Building on a wheat tryptophan

The most distinctive feature of this site is a tryptophan: a broad, flat aromatic side chain in a loop, with acidic residues right behind it in the sequence. It belongs to a DUF569 domain-containing protein from Triticum, the wheat genus. The binder is a minibinder of 73 residues. Structures and outcomes here are all computed, not measured: each verdict on binding is a forecast from a modelled interface.

Target sequence: MEQFHDGHHVRLRSSQLGTYLHADDNGVGVSLHHRRASMNAAWAVHLHHDETWEDDYLLLYSAAYGRYLVATDTPAPGGGRRVVQRKYDHPEFEAMFWYAALSESGDEVCLHHFHGGSLRANTRYSYPRWNIGVSVHDTGNVTTTMHWVVEHIPAREACLPFQFPSPPPCGSGG
Starting binder sequence: MNLAKELKGPNLYIAAKSLYLKLTKMFPDDPEILAKYLKEMIEIVEKNKSKYSEEHYKKIIRVVNKKIEELEQ

In silico complex, binder last:
Amino acid sequence: MEQFHDGHHVRLRSSQLGTYLHADDNGVGVSLHHRRASMNAAWAVHLHHDETWEDDYLLLYSAAYGRYLVATDTPAPGGGRRVVQRKYDHPEFEAMFWYAALSESGDEVCLHHFHGGSLRANTRYSYPRWNIGVSVHDTGNVTTTMHWVVEHIPAREACLPFQFPSPPPCGSGG
Amino acid sequence: MNLAKELKGPNLYIAAKSLYLKLTKMFPDDPEILAKYLKEMIEIVEKNKSKYSEEHYKKIIRVVNKKIEELEQ
Repeated sequence: MEQFHDGHHVRLRSSQLGTYLHADDNGVGVSLHHRRASMNAAWAVHLHHDETWEDDYLLLYSAAYGRYLVATDTPAPGGGRRVVQRKYDHPEFEAMFWYAALSESGDEVCLHHFHGGSLRANTRYSYPRWNIGVSVHDTGNVTTTMHWVVEHIPAREACLPFQFPSPPPCGSGG
Repeated sequence: MNLAKELKGPNLYIAAKSLYLKLTKMFPDDPEILAKYLKEMIEIVEKNKSKYSEEHYKKIIRVVNKKIEELEQ
């Protein structure tokens, strides 16, 4: 969580592929794209504090479309769970909760989902049609496809200090 | 429920909270079952103490025990 600062914007670059996590233009999908200098690659950081469990969760809010990065229970075509951008959803707001763990090098992060698994960049070698996408995989070993470089976007480039909705209240679902 | 199998992965504490949330939806009016789950969670965290910093471990134990006390009131 050290590389994520509340209210800041970041790009997430796949360590293995060198491509960036994008919110898709359809307002629903997410994918990997080489274009670094796009609003679609910009994610606003919300750190949500859970007072009941005294713990913090990472929320990633699309700068382009105003929607959160979410892992669903829907199977992804290449295995794992489908990842989408979605509006705030009171009954299932935990689907927006992530946990960032540093790699041993300290230069990369793994993004764990609240309901298990880690965000994976899908490789072209395994499934060419899914080379442009991501999914959440609950494997025994974290692989390099699950490593992300956090690139900070300076505030002058983000220029949107009031676009974030208030974080959802923690603990309303339990 | 097989708590040990459900608490696999790199963050046992987060996995345990996720499973607890599911249990509150399945057993919303049964504090005895919820408290029993949290006590098992403490046992698993204690077995895996070396995976936590001392500060993080102490926080987990304190916070979970506080929740157990609230359920048993």

The tryptophan is the target's Trp53, followed by Glu54 and Asp55. Further along the site lie the target's Tyr99, His112 and Phe114. The starting binder meets them mostly with helix 1, while helix 3 adds contacts around Trp53 and Glu54. Each design below changes the running best, which at first is the starting binder.

Problem: What happens when two lysines trade places with other residues, through Lys25Asn at the end of helix 1 and Leu38Lys in helix 2?

Solution: The pair is predicted to destabilize the complex, so the starting binder stays the running best. Lys25 has no steady target contact beforehand, and Leu38 only grazes the target's Trp53. Neither new side chain is placed reliably, so the contacts do not explain the drop.

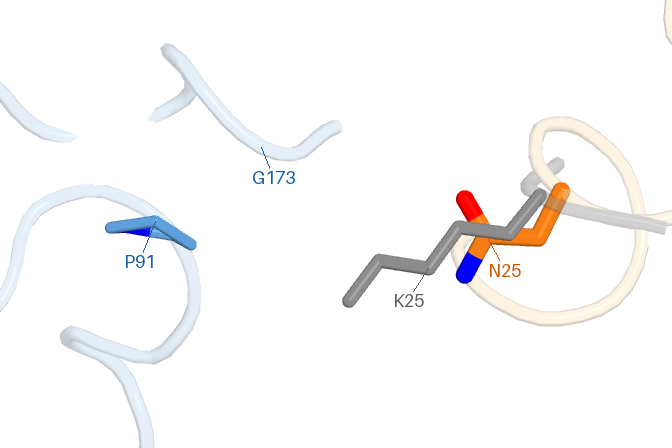
Close-up of Lys25Asn laid onto the earlier design's pose, with the old side chain gray, the new one orange, and the target's Pro91 and Gly173 blue. Dashes in these pictures mark polar contacts in a single prediction; the discussion ignores those that don't recur across predictions.

Problem: Does a tiny trim matter near the end of helix 1, with Thr24Ser?

Solution: The calculation sees essentially no difference, and the running best is kept. Neither threonine nor serine holds a steady contact with the target, which fits a neutral result.

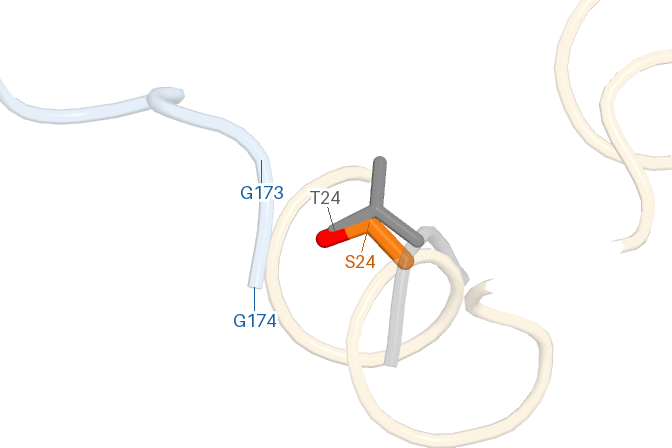
Close-up of Thr24Ser, with the target's Gly173 and Gly174.

Problem: How does the complex respond to Pro10Ile in the loop before helix 1, together with Lys59Gly in helix 3?

Solution: The predicted effect is negative, and the design is set aside. Pro10 lightly touches the target's His112, and Lys59 hydrogen-bonds to the backbone of Glu54; neither replacement has a dependable position. Glycine has no side chain to make the lysine's bond, which may contribute, but the two substitutions are not separated.

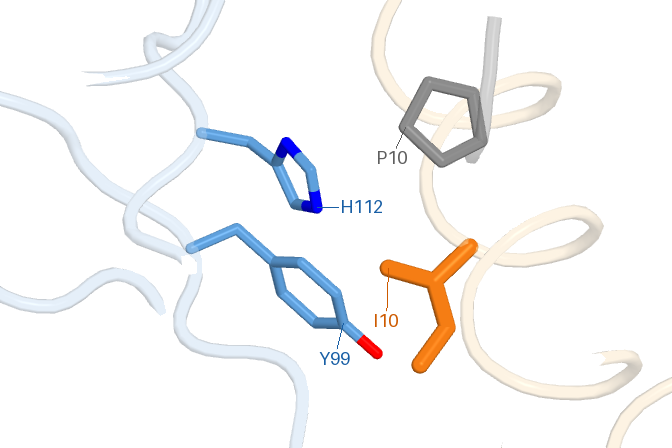
Close-up of Pro10Ile laid onto the earlier design's pose, with the target's Tyr99 and His112.

Problem: Can the start of helix 1 take Asn11Pro and Ile14Ala together?

Solution: The modelled interaction stays about as strong as before, so nothing is carried forward. Asn11 has no steady contact to lose at this stage. Ile14 does, resting against the target's Tyr99 and Phe114, and the smaller alanine is not placed with confidence. The contacts do not explain why the pair comes out neutral.

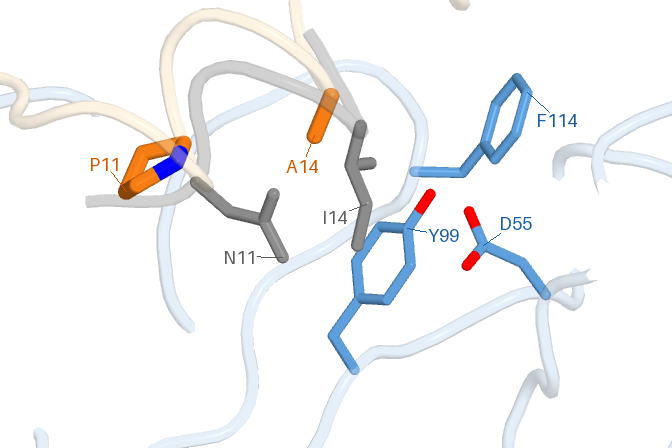
Close-up of Ile14Ala and Asn11Pro, with the target's Asp55, Tyr99 and Phe114.

Problem: What does a larger aromatic do in helix 1, with Tyr20Trp?

Solution: This substitution is strongly favored by the calculation and becomes the running best. Tyr20 packs on the target's Trp53; Trp20 covers Trp53 plus Thr52 and Ser172. Tyr13 now reaches Trp53 too, Lys25 forms a salt bridge with Glu94, and Lys59 hydrogen-bonds to the backbone of Trp53. Ser18 loses its hydrogen bond to His115. The likely reason is size: tryptophan offers more aromatic surface to the target's own tryptophan.

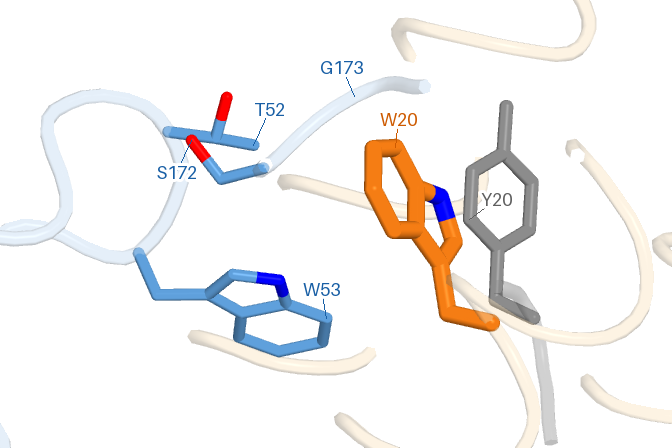
Close-up of Tyr20Trp, with the target's Thr52, Trp53, Ser172 and Gly173.

Problem: What if two hydrophobic positions are reshaped at once, with Pro10Val in the loop and Ile14Leu in helix 1?

Solution: The modelled interaction gets stronger, and both substitutions are carried forward. Pro10 touches only His112, whereas Val10 packs on His112, Gly140 and Val142. At position 14, isoleucine sits against Tyr99 and Phe114, and leucine against His112 and Phe114. Asn11 gains a hydrogen bond to His112, and Ser18 regains its bond to His115. The added nonpolar contact probably helps, though the two changes cannot be credited separately.

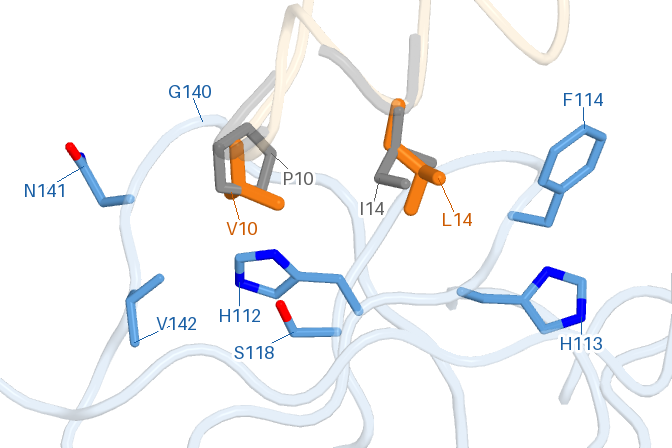
Close-up of Pro10Val and Ile14Leu, with the target's His112, His113, Phe114, Ser118, Gly140, Asn141 and Val142.

Problem: Is more grease and less charge an advantage, with Val10Leu, Lys59Leu and Arg62Asn?

Solution: The trio is disfavored by the calculation, and the running best stands. Leu10 keeps only a faint touch on His112. Leu59 gives up a salt bridge with Asp55 and a hydrogen bond to the backbone of Trp53, and Asn62 loses Arg62's salt bridge with Glu54. Removing two positive charges beside an acidic patch is a plausible cause.

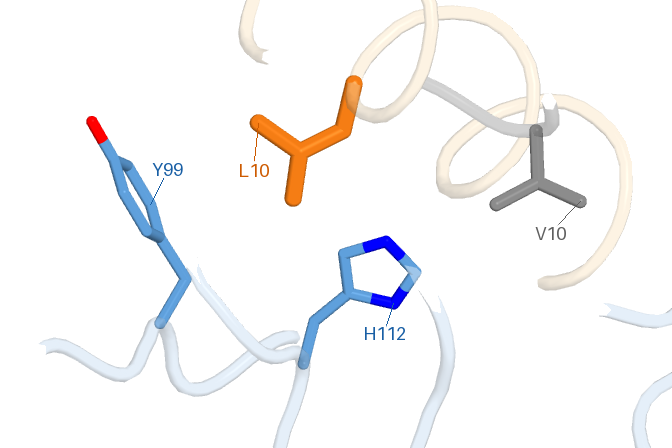
Close-up of Val10Leu, with the old binder laid onto the new pose and the target's Tyr99 and His112.

Problem: How do two added charges fare, with Gly9Lys in the loop and Val63Glu in helix 3?

Solution: The complex is predicted to be strongly destabilized, and the design is dropped. Lys9 finds no steady partner. Glu63 still packs on Trp53, as Val63 does, but Val10 loses His112 and Val142, and Lys59 no longer packs on Trp53. A polar side chain may suit the tryptophan less well than valine, though Gly9Lys could share the blame.

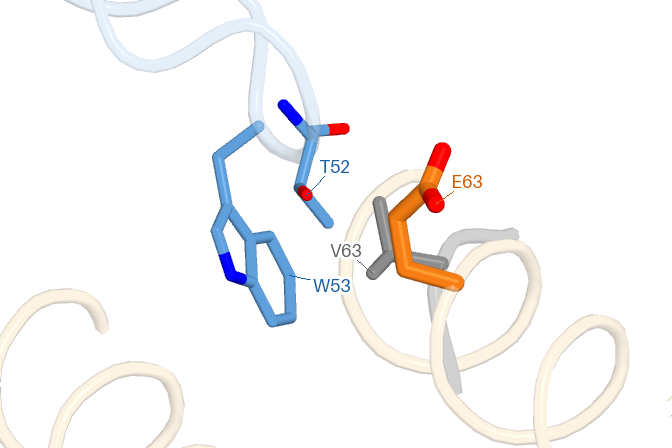
Close-up of Val63Glu, with the target's Thr52 and Trp53.

Problem: Can three helix 1 positions change together, as Lys17Met, Ser18Thr and Leu21Phe?

Solution: The predicted effect is negative, so none is kept. Lys17 packs on Trp53 and Tyr57, bridges to Asp55 and hydrogen-bonds to Tyr57; Met17 keeps the packing, adds Tyr99 and loses both polar links. Thr18 holds the backbone of Phe114 but not His115. Phe21 touches Glu94 and Phe114, just as Leu21 does. Lost polar bonding may matter, but which substitution hurts is unresolved.

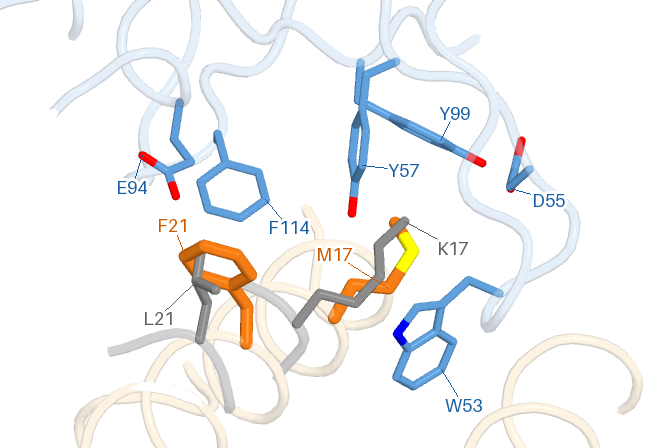
Close-up of Lys17Met and Leu21Phe, with the target's Trp53, Asp55, Tyr57, Glu94, Tyr99 and Phe114.

Problem: Does position 17 need its positive charge, or will Lys17Gln do?

Solution: The prediction barely moves, and lysine stays in the running best. Gln17 replaces the salt bridge with a hydrogen bond to Asp55, keeps the one to Tyr57, and packs on Phe114 as well as Trp53 and Tyr57. Its polar side chain appears to make up for the missing charge.

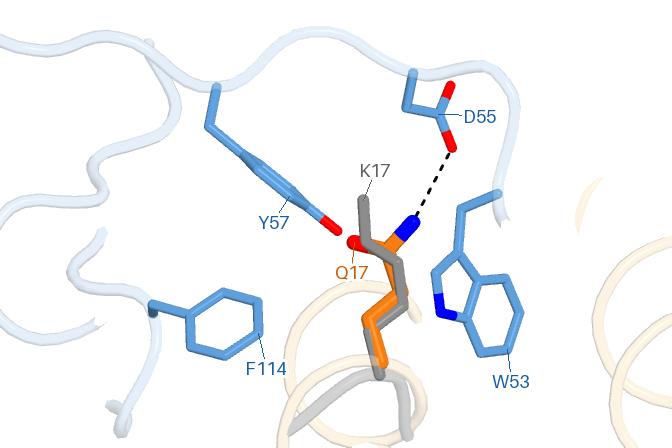
Close-up of Lys17Gln, with the target's Trp53, Asp55, Tyr57 and Phe114.

Problem: What if the charge stays but the side chain grows, with Lys17Arg, alongside Val63Thr in helix 3?

Solution: The modelled interaction becomes much weaker, and neither change is adopted. Arg17 keeps every contact of Lys17, and Thr63 packs on both Thr52 and Trp53, so the new residues' own contacts do not account for the fall. Elsewhere, Asn11 loses His112 and Ser18 loses His115.

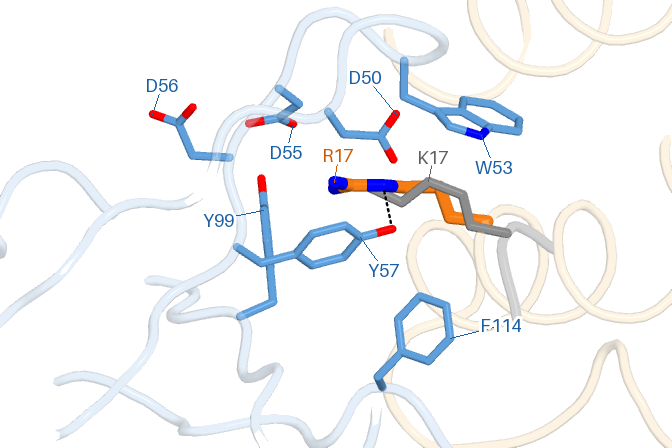
Close-up of Lys17Arg, with the target's Asp50, Trp53, Asp55, Asp56, Tyr57, Tyr99 and Phe114.

Problem: Does position 14 prefer a branched side chain after all, in Leu14Ile with Lys17Met?

Solution: No clear change is predicted, and the running best remains. Ile14 trades His112 for Tyr99 while keeping Phe114. Met17 still packs on Trp53 and Tyr57 without its polar bonds, and Ser18 loses His115. The backbone of Val10 gains a hydrogen bond to Asp138, so gains may roughly offset losses.

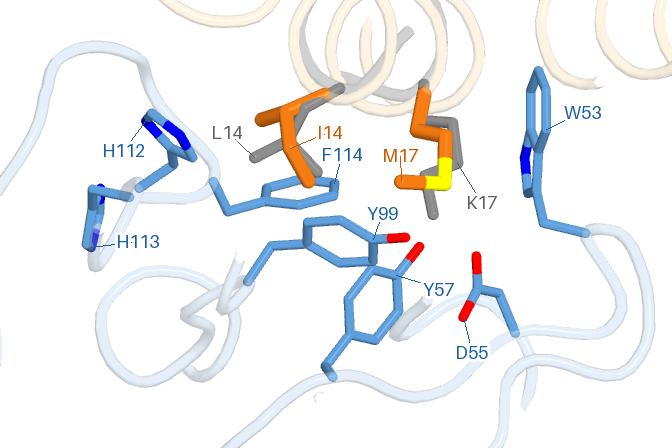
Close-up of Leu14Ile and Lys17Met, with the target's Trp53, Asp55, Tyr57, Tyr99, His112, His113 and Phe114.

Problem: And if Leu14Ile comes with Leu21Ile in the same helix and Arg62Phe in helix 3?

Solution: This combination is heavily disfavored by the calculation and goes no further. Ile14 again swaps His112 for Tyr99, Ile21 keeps Phe114 but not Glu94, and Phe62 has no steady contact where Arg62 bridges to Glu54. Asn11 also loses His112. An uncharged phenylalanine cannot replace that salt bridge, but the share of each change is unknown.

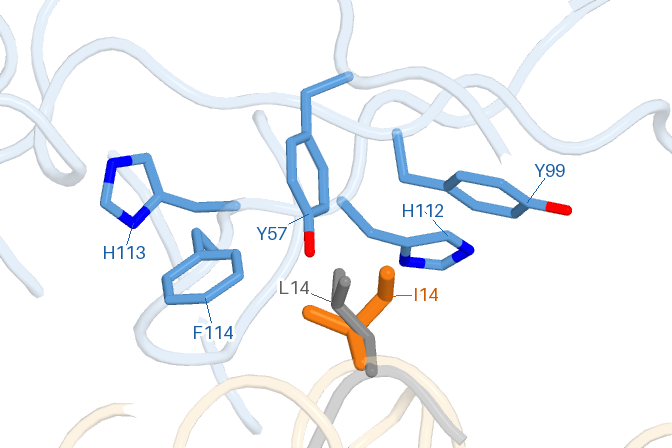
Close-up of Leu14Ile, with the target's Tyr57, Tyr99, His112, His113 and Phe114.

Problem: Would an aromatic in helix 3 add to the grip on Trp53, with Ile60Tyr?

Solution: The substitution is predicted to destabilize the complex, and isoleucine is retained. Both side chains pack on Trp53. However, Tyr13 loses Trp53, while Val10 and Asn11 lose His112. Tyrosine's greater bulk may disturb its neighbours.

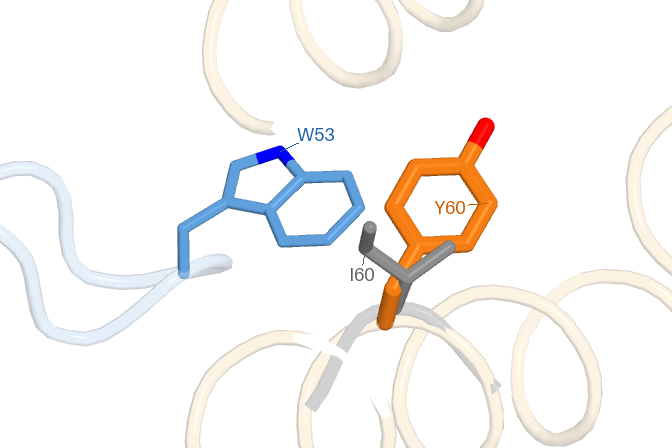
Close-up of Ile60Tyr, with the target's Trp53.

Problem: What do Glu6Tyr in the N-terminal loop, Lys17Gln and Leu21Phe do in combination?

Solution: The predicted effect is positive, and all three enter the running best. Position 6 has no steady contact before or after. Gln17 hydrogen-bonds to Asp55 and Tyr57, and Phe21 packs on Asp50, Trp53 and Phe114, where Leu21 meets Glu94 and Phe114. Arg62 loses its salt bridge with Glu54. Lys17Gln alone is neutral, so the gain probably involves its partners; Phe21's aromatic contact with Trp53 is one candidate.

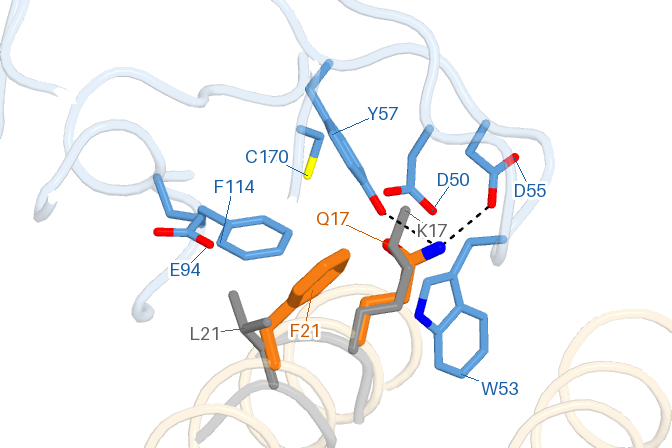
Close-up of Lys17Gln and Leu21Phe, with the target's Asp50, Trp53, Asp55, Tyr57, Glu94, Phe114 and Cys170.

Problem: Can a smaller polar residue stand in for the loop asparagine, with Asn11Thr?

Solution: The modelled interaction gets far weaker, so asparagine stays. Asn11 packs on His112 and hydrogen-bonds to it; Thr11 only skims it. The binder's pose shifts, Val10 loses Asn141 and Val142, and Phe21 loses Asp50. Threonine lacks asparagine's amide group, which probably costs the hydrogen bond.

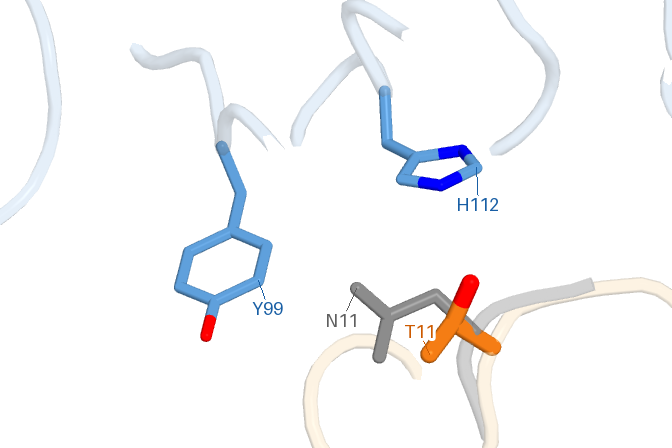
Close-up of Asn11Thr, with the target's Tyr99 and His112.

Problem: Do tyrosines suit both helices, with Phe21Tyr and Lys59Tyr?

Solution: The pair is predicted to destabilize the complex severely and is rejected. Phe21 packs on Asp50, Trp53 and Phe114; Lys59 packs on Trp53, hydrogen-bonds to its backbone and bridges to Asp55. Neither tyrosine settles into a reliable position. Tyrosine cannot supply the lysine's positive charge, but the two effects are not separated.

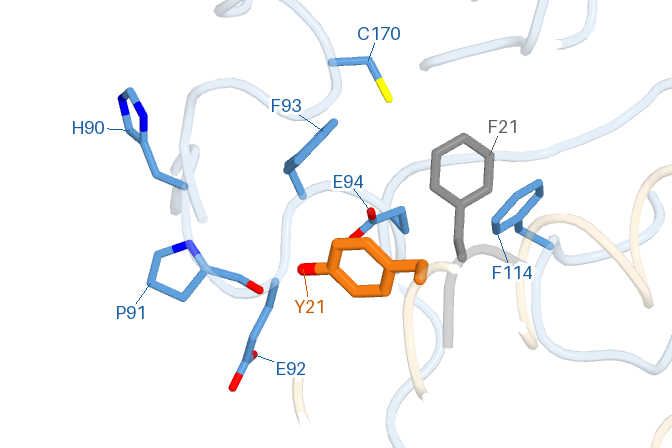
Close-up of Phe21Tyr laid onto the earlier design's pose, with the target's His90, Pro91, Glu92, Phe93, Glu94, Phe114 and Cys170.

The overall best is therefore the design with Glu6Tyr, Lys17Gln and Leu21Phe, built on Tyr20Trp, Pro10Val and Ile14Leu. It is predicted to bind far better than the start.

Final binder sequence: MNLAKYLKGVNLYLAAQSLWFKLTKMFPDDPEILAKYLKEMIEIVEKNKSKYSEEHYKKIIRVVNKKIEELEQ

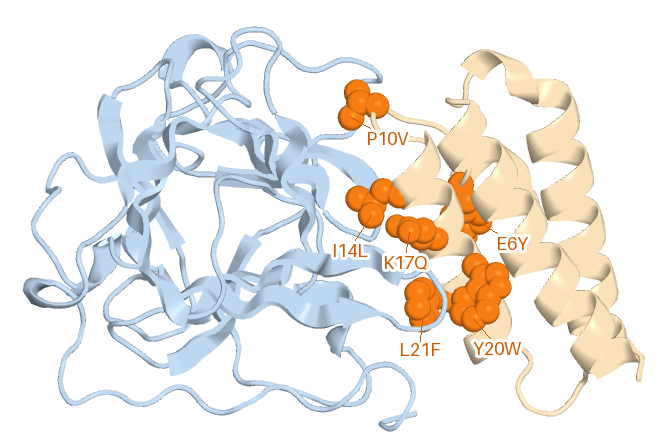
The whole final complex, target pale blue and binder pale orange, with side chains that differ from the start as orange spheres.

What does this target want, as far as the predictions go? Above all, they favor a large aromatic at binder position 20 against Trp53, the clearest single gain. Phe21 may add to it, but only one of its two combinations improves the design. Around Trp53, Ile60 is better left alone, and changes at Val63 appear only in poor combinations.

At the other end, the predictions favor Asn11 for its hydrogen bond to His112, and Val10 with Leu14 as a nonpolar pair, though leucine's edge over isoleucine at 14 is unproven. Position 17 accepts lysine or glutamine, both of which bond to Asp55 and Tyr57. Lys59 looks worth keeping for its positive charge near Asp55, since every design that replaces it fares worse, always with other changes. Arg62 is less certain: its salt bridge is absent from the best design. The things to avoid are a threonine at 11, extra bulk at 60, and giving up Lys59.